A minibinder against an actinomycete flavin reductase family protein

The target is a flavin reductase family protein from Actinomycetes. The site is a patch of beta sheet and neighbouring loops, with an exposed strand edge and both hydrophobic and charged side chains. All structures and binding outcomes here come from computation, with no experimental measurement behind them.

Target sequence: MTSPAHETVGAEHLRRLLRRWATTVTVVTAAGDGRPFGFTATSFTSVSLRPPVMSFCVDRGSSSWTMLREAEHVAVHVLDAGQADLARTFATRGIDRFAATGWRPGPYGVPLLPRSLAWLVCHVSARIPAGDHVIVLAEPLEAQIGDGSPLLYHDGQYAALA

Starting binder, 65 residues: MEELRLRMRRLRTKDGRIKYQFIDLDTGIKASIRPDPRFPTEEAARERAEAILRIARKLRAAAQQ

Backbone model:
């Protein structure tokens, strides 16, 4: 037996650890050539107040990244506790996510979805490669805050505050 | 504060407006700043881009560890 080796956290170990995290659920939307696109994200967070900068991560190999590479503006919808089905829709591959979902063009042409806890319309200011993901920096330009409680994601399930 | 080594480019957006892109020469990361009343001059746009790129440097360094 050699000396004890350094213990590292591999991808499988990290995935198990992350199931213990609770995260806020968002849907990010943008427009490409007049067509809406969007996806569910649980990585939305604040990184600076002065200047105001938010971030979220996108899998580099996803169709979402393909569409986001050229987007100048996005809307980020913080989902309400009653919107688990909307979150599932925007996480499901191979469907028209906007078919049954009402939406309207918002500022800068970004699709706005109805009935969210809050939404932010942002300018995409930077894209930072980070392993198998890209960190997107987004500057909020306009926002609306509603009433209600947030939708959460924990242990592979959507949940609400008690 | 450490001064960033930047290259600036003027680019045309799809809607025909001009945006500024500042490239951090040490990292290759790009910050895009659209002209608006908050950034009426190229110098103001540069200052905003520097703030964004300093954030980006911190995040890139963390992602590589």
């Amino acid at each position: 037996m050699t000396s004890p080796a350094h213990e590292t956290v591999g991808a499988e170990h990290l995935r198990r650890l992350l199931r213990r995290w609770a995260t806020t659920v968002t849907v990010v939307t943008a427009a490409g050539d007049g067509r809406p696109f969007g996806f569910t994200a649980t990585s939305f967070t604040s990184v600076s107040l002065r200047p105001p900068v938010m971030s979220f991560c996108v899998d580099r190999g996803s169709s979402s990244w393909t569409m986001l590479r050229e987007a100048e503006h996005v809307a980020v919808h913080v989902l309400d506790a009653g919107q688990a089905d909307l979150a599932r829709t925007f996480a499901t591959r191979g469907i028209d996510r906007f078919a049954a979902t009402g939406w309207r063009p918002g500022p800068y042409g970004v699709p706005l979805l109805p009935r969210s806890l809050a939404w932010l319309v942002c300018h995409v200011s930077a894209r930072i490669p980070a392993g198998d993901h890209v960190i997107v920096l987004a500057e909020p330009l306009e926002a609306q805050i509603g009433d209600g409680s947030p939708l959460l994601y924990h242990d592979g399930q959507y949940a609400a505050l008690a | 504060m450490e001064e960033l080594r930047l290259r600036m480019r003027r680019l045309r957006t799809k809607d025909g407006r001009i945006k500024y892109q500042f490239i951090d020469l040490d990292t290759g990361i790009k910050a895009s700043i659209r002209p608006d009343p908050r950034f009426p001059t190229e110098e103001a746009a540069r200052e905003r881009a520097e703030a964004i790129l300093r954030i980006a440097r911190k995040l890139r360094a963390a992602a590589q560890q």

The binder's third strand pairs with the target through a backbone hydrogen bond from Ser32 to target Ser125, while its helix lies across target Pro51, Val53, Ile128, Ile135 and Leu137. Binder Arg34 and Arg48 form salt bridges with target Glu72 and Glu139, respectively. Mutations are always in the binder, and each candidate is made from and compared with the working design, the best so far.

For the p.Arg48Val, p.Ala51Ile and p.Ala56Leu variant, the interface is predicted to bind far worse. No reliable pose emerges. Valine cannot keep Arg48's salt bridge, and the two helix alanines, which lie against target Pro51 and Ile128, both grow. Lost charge and crowding are each plausible causes.

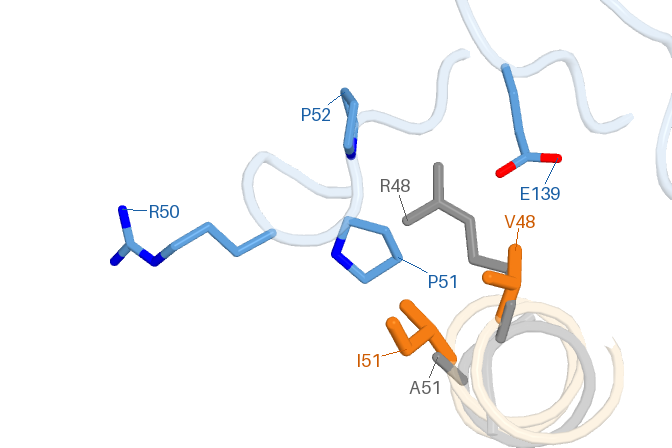
The p.Arg48Val and p.Ala51Ile variant laid onto the earlier pose near target Pro51 and Glu139, with old side chains gray, new ones orange and target residues blue. Dashes in these pictures mark polar contacts in a single prediction; some don't hold up in repeat predictions, and the text doesn't count them.

Following p.Thr13Ser and p.Ala56Val, the modelled complex is about equally stable. Val56 rests on target Ile128 as alanine does, so a little extra bulk seems to fit. Binder Lys14 gains a backbone hydrogen bond to target Glu72, while Ile29, Arg48 and Leu59 give up some packing. The starting design stays.

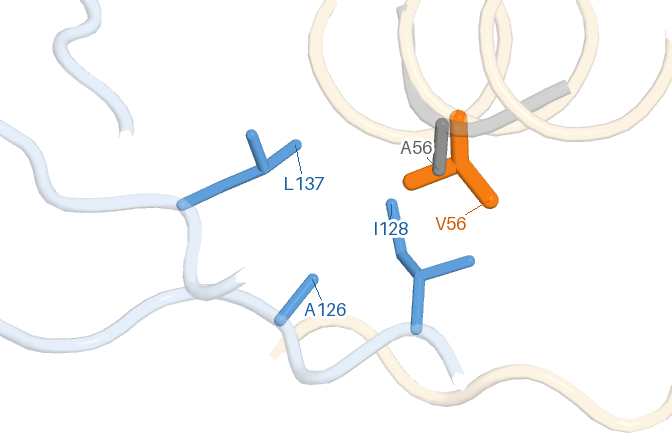
Position 56 with p.Ala56Val, beside target Ala126, Ile128 and Leu137.

The predicted outcome of p.Ile55Tyr with p.Leu59Gly is a large loss, with no dependable placement on the target. Ile55 normally covers target Val53 and Leu137, and Leu59 covers Ile128 and Ile135. Tyrosine may be too large for this aliphatic patch, while glycine removes a side chain and tends to weaken helices.

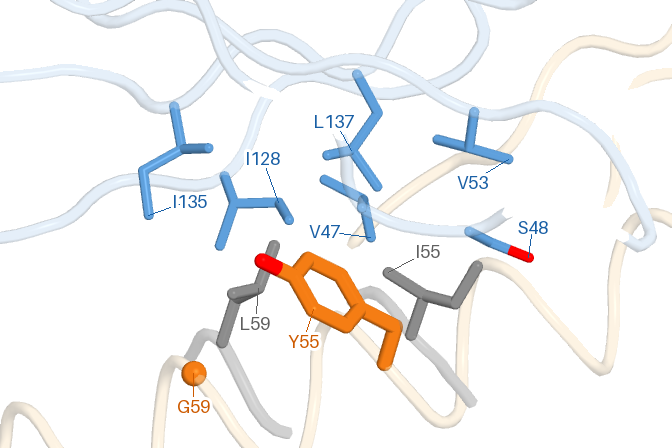
The p.Ile55Tyr and p.Leu59Gly substitutions among target Val53, Ile128, Ile135 and Leu137.

In the p.Ile29Arg and p.Ile33Asn variant, computed recognition is far poorer. The pose becomes uncertain. Ile29 ordinarily packs against target Ile128, whereas Ile33 only grazes target His123. Making both polar could spoil that packing or the pairing strand itself.

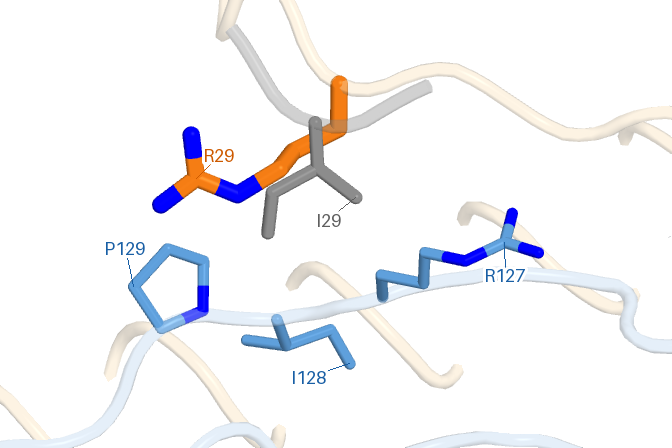
Position 29 with p.Ile29Arg, beside target Arg127, Ile128 and Pro129.

With p.Ala31Val, p.Arg48Glu and p.Ala63Lys, the binder is predicted to bind worse. Glu48 loses the salt bridge and most of the contact with target Pro51, and probably repels target Glu139. Binder Arg38 takes up that glutamate, perhaps softening the loss, although Ile52 leaves it. Val31 remains marginal, and Lys63 touches target Ile135 in place of Ala130.

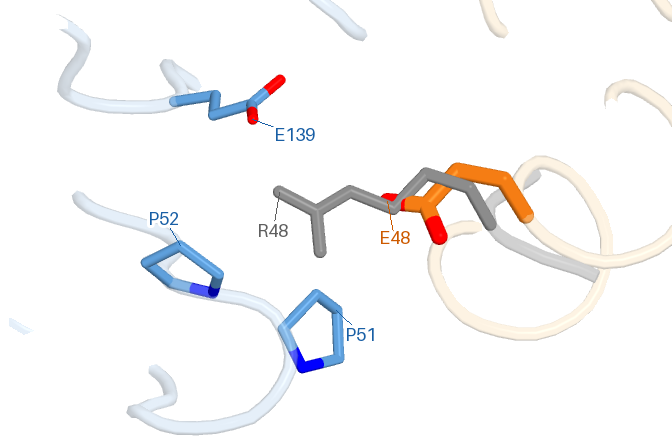
The p.Arg48Glu substitution near target Pro51, Pro52 and Glu139.

Following p.Lys14Ile and p.Ile29Ala, the modelled complex is much less stable and has no convincing pose. Lys14 has no consistent contact in the working design, so suspicion falls on Ala29, likely too short to reach target Ile128, though the two effects cannot be separated.

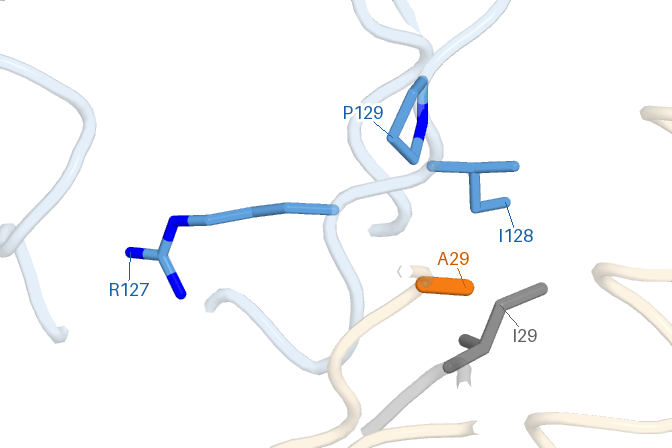
The p.Ile29Ala substitution next to target Arg127, Ile128 and Pro129.

For p.Ile18Leu, p.Tyr20Arg and p.Pro40Ala, the predicted outcome is a large improvement. None of these positions holds a contact with the target, before or after. Elsewhere, binder Arg34 gains a salt bridge to target Glu139, and Ile52 settles against target Ser125. The second strand and loop may be adjusting how the binder presents its face, but the contacts do not reveal which mutation matters. This becomes the working design.

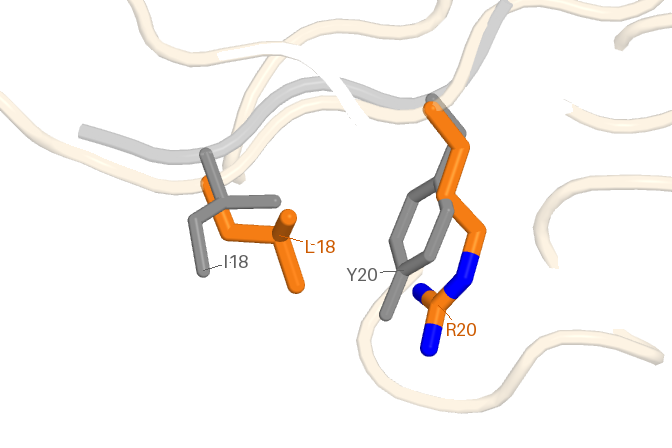
The p.Ile18Leu and p.Tyr20Arg substitutions, with no target residue close enough to draw.

In the p.Ser32Glu and p.Leu59Val variant, predicted recognition is better. Glu32 keeps the hydrogen bond to target Ser125, which needs only the backbone, and the smaller Val59 still covers target Ile128 and Ile135. Binder Ile55 now reaches target Pro51, and Lys14 trades a salt bridge with target Asp33 for packing on Glu72. The binder may be seating differently. Both mutations are carried forward.

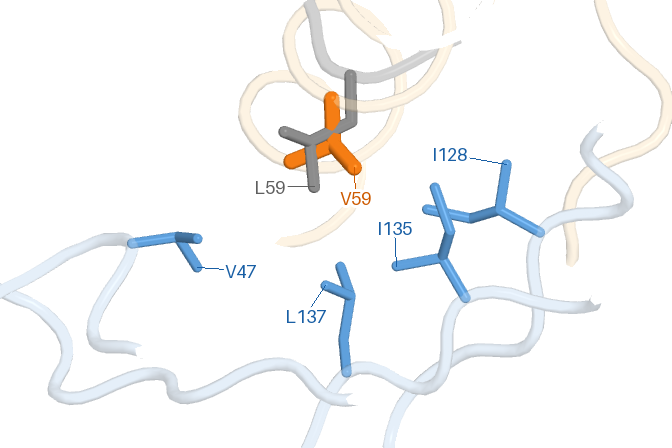
The p.Leu59Val substitution among target Val47, Ile128, Ile135 and Leu137.

The candidate with p.Thr13Asn, p.Ala31Gly and p.Asp36Gly is expected to bind far worse. Asn13 turns a glancing contact with target Glu72 into a hydrogen bond, and binder Lys30 gains backbone pairing with target Arg127. However, Lys14 lets go of Glu72 and returns to target Asp33, while Arg48 slips off target Pro51. The glycines change little directly but may loosen the strand and loop.

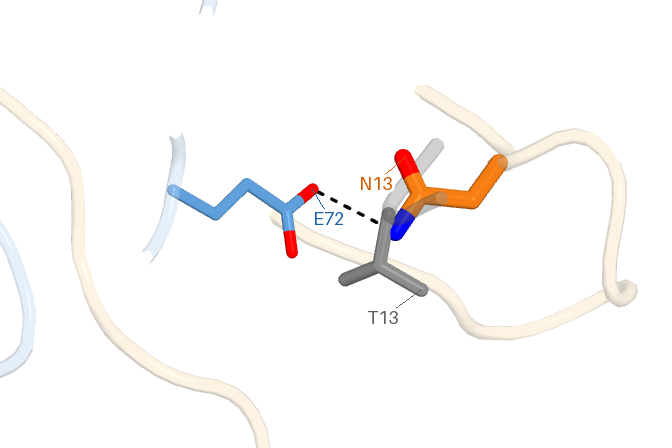
Position 13 with p.Thr13Asn beside target Glu72, the old binder laid onto the new pose.

Following p.Arg38Ile, p.Ala51Ile and p.Ile52Leu, the modelled complex is more stable. Ile51 offers target Pro51 a larger hydrophobic surface, and Leu52 adds target Val53 to its contacts with Ser125 and Glu139. Position 38 stays off the interface. Fuller packing may outweigh what is lost: binder Lys19's salt bridge to target Glu72, and Ile55's contacts with target Ser48 and Pro51. All three join the working design.

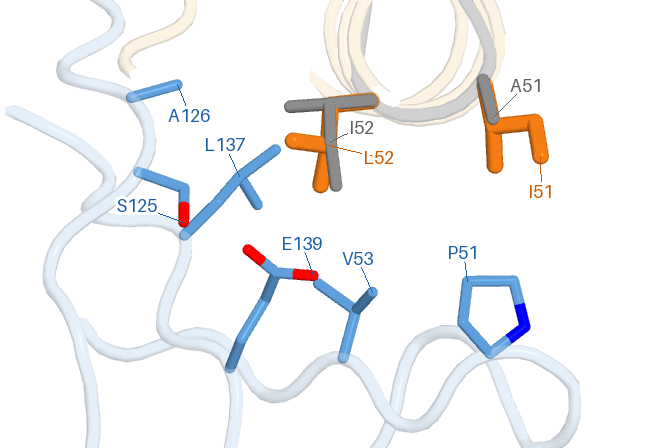
The p.Ile52Leu and p.Ala51Ile substitutions near target Pro51, Val53, Ser125 and Glu139.

The computed result of p.Arg48Ile with p.Ala56Trp is a large loss, and the binder finds no clear pose. Isoleucine cannot pair with target Glu139, and tryptophan probably overfills the space beside target Ile128, where alanine and valine both fit.

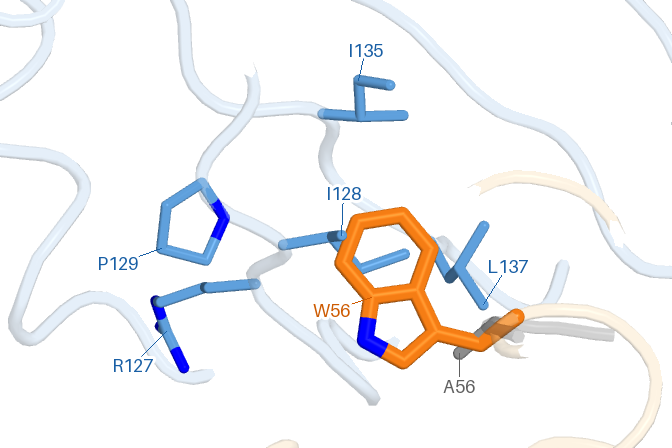
The p.Ala56Trp variant laid onto the earlier pose near target Ile128, Ile135 and Leu137.

With p.Ile29Glu and p.Glu32His, predicted recognition is much poorer. Yet Glu29 still touches target Ile128, and His32 keeps the backbone bond while adding packing on target Ser125. The contacts alone do not explain this; placing a carboxylate against a hydrophobic side chain may be costly.

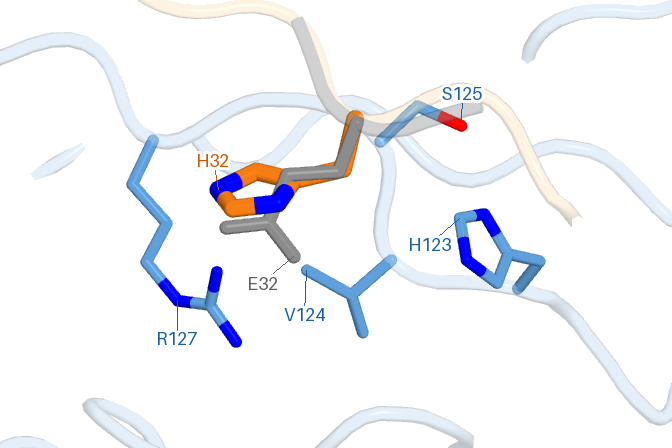
The p.Glu32His substitution beside target His123, Ser125 and Arg127.

For the p.Ile29His, p.Ile51Leu and p.Leu52Gly variant, predicted binding is far worse, with no trustworthy pose. Glycine strips away the side chain that spans target Val53, Ser125 and Glu139, and histidine is a more polar partner for target Ile128. The conservative change facing target Pro51 cannot be judged in this company.

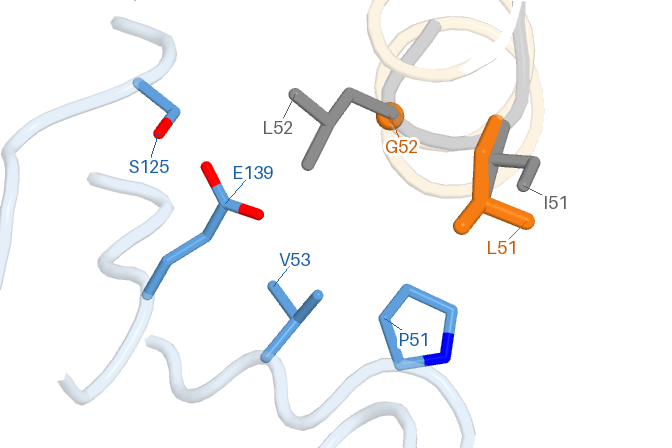
The p.Leu52Gly and p.Ile51Leu variant laid onto the earlier pose near target Pro51, Val53, Ser125 and Glu139.

After p.Arg60Leu and p.Ala63Phe, the modelled complex is less stable. Leu60 lies on target Ile128 as arginine does, and Phe63 packs against target Ala130, which alanine only brushes. Nothing in these contacts accounts for the decline, though this end of the helix may be too exposed to reward extra hydrophobic surface.

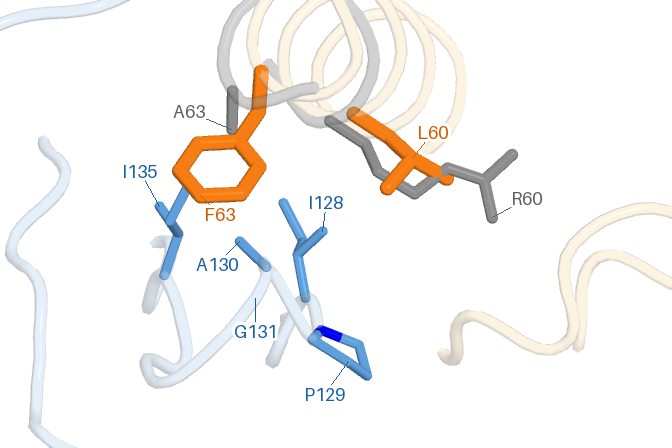
The p.Arg60Leu and p.Ala63Phe substitutions near target Ile128, Ala130 and Ile135.

Together, p.Ile33Thr, p.Arg34Phe and p.Arg48Phe bring a large predicted loss. No definite pose remains. In the working design both arginines pair with target Glu139, and Arg34 also lies along target His123 and Leu141. Phenylalanine could supply packing but no countercharge. Ile33 has little direct contact to lose.

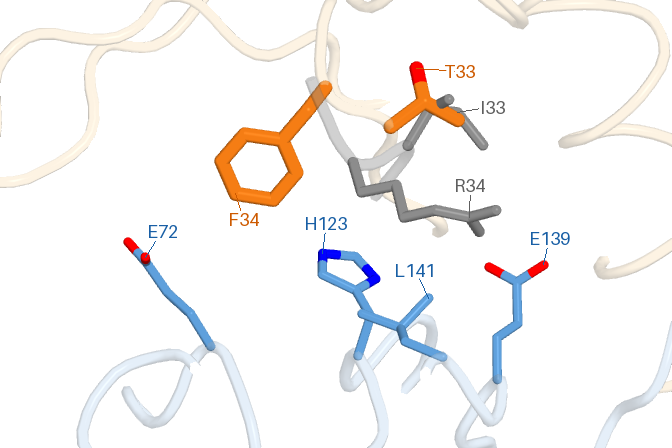
The p.Arg34Phe and p.Ile33Thr variant laid onto the earlier pose near target His123, Glu139 and Leu141.

In the p.Lys19Tyr, p.Arg34Met and p.Arg48Tyr variant, computed recognition is far poorer, and the placement is unreliable. Lys19 only skims target Glu72 and His123, so removing both salt bridges seems the likelier cause. Methionine imitates arginine's flexible stem and tyrosine can hydrogen bond, but neither is positively charged.

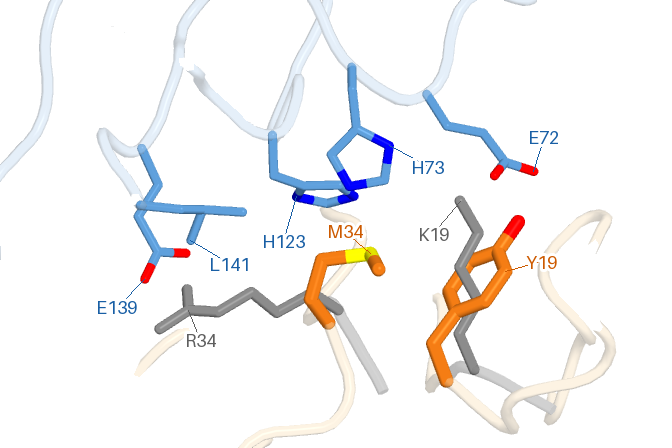
The p.Arg34Met and p.Lys19Tyr substitutions near target Glu72, His123, Glu139 and Leu141.

With p.Arg34Gln and p.Ala56Asn, the interface is predicted to bind far worse, without a settled pose. Arg48 is retained, but the shorter, neutral Gln34 cannot form a salt bridge with target Glu139, and Asn56 puts an amide against target Ile128. Either could be responsible.

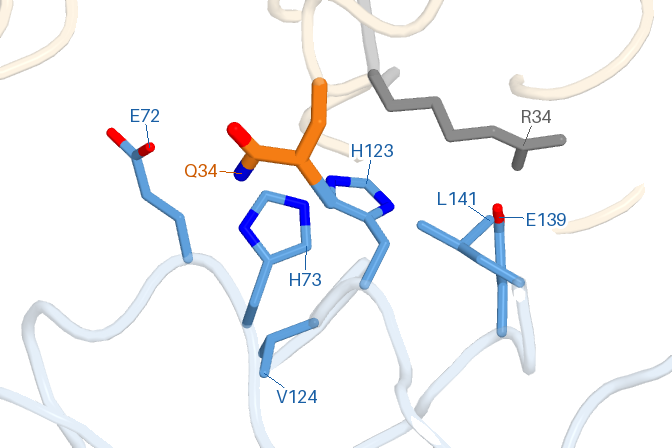
The p.Arg34Gln substitution near target His123, Glu139 and Leu141.

Following p.Glu32Asp and p.Leu52Ile, the modelled complex is about as stable as before. Asp32 preserves the backbone bond to target Ser125. Ile52 keeps target Ser125 and Glu139 but loses Val53, which suggests that this contact contributes little on its own. The working design is unchanged.

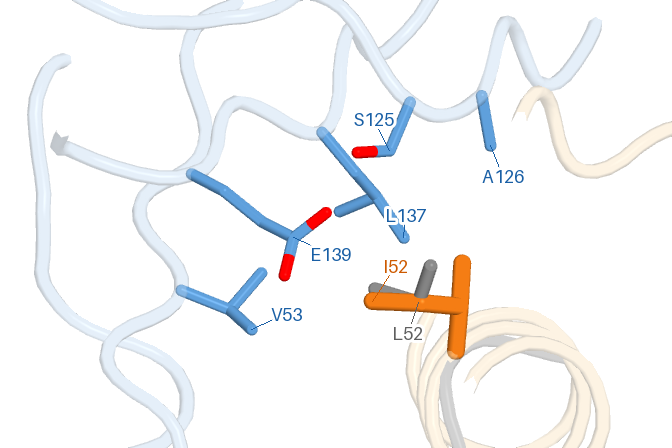
The p.Leu52Ile substitution near target Val53, Ser125 and Glu139.

The best design overall carries p.Ile18Leu, p.Tyr20Arg, p.Ser32Glu, p.Arg38Ile, p.Pro40Ala, p.Ala51Ile, p.Ile52Leu and p.Leu59Val. It is predicted to bind far better than the start, with a confidently modelled interface.

Final binder: MEELRLRMRRLRTKDGRLKRQFIDLDTGIKAEIRPDPIFATEEAARERAEILLRIARKVRAAAQQ

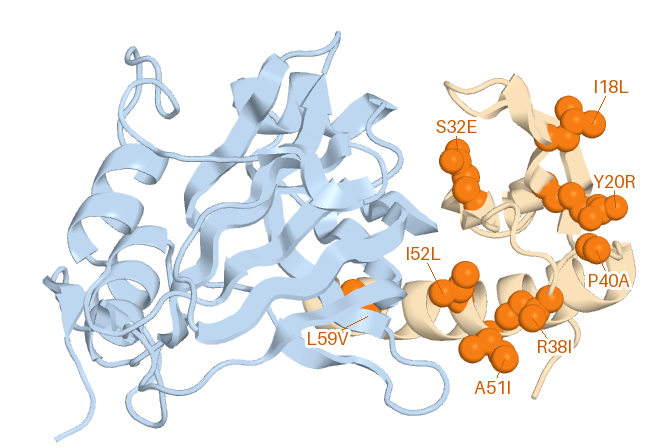
The whole final complex, with the target pale blue, the binder pale orange and side chains that differ from the start as orange spheres.

Because the mutations come in groups, the preferences at single positions are inferences. The predictions favor a binder that pairs its backbone with target Ser125 through position 32, where serine, glutamate and aspartate all serve, and keeps arginines at 34 and 48 facing target Glu139. They favor aliphatic packing: Ile29 on target Ile128, Ile51 on Pro51, leucine or isoleucine at 52 by Ser125 and Glu139, Ile55 on Val47, Val53 and Leu137, and Val59 on Ile128 and Ile135. Position 56 appears to need something small and nonpolar. At the rim, the best design has Lys14 hydrogen bonding to target Glu70 and Glu72, and Arg60 lying on target Ile128. Positions off the interface are also worth varying, since the largest predicted gain arises there.

The predictions argue against replacing either arginine at 34 or 48, shrinking Ile29 or making it polar, introducing glycine into the helix or pairing strand, and placing aromatic bulk at 55, 56 or 63.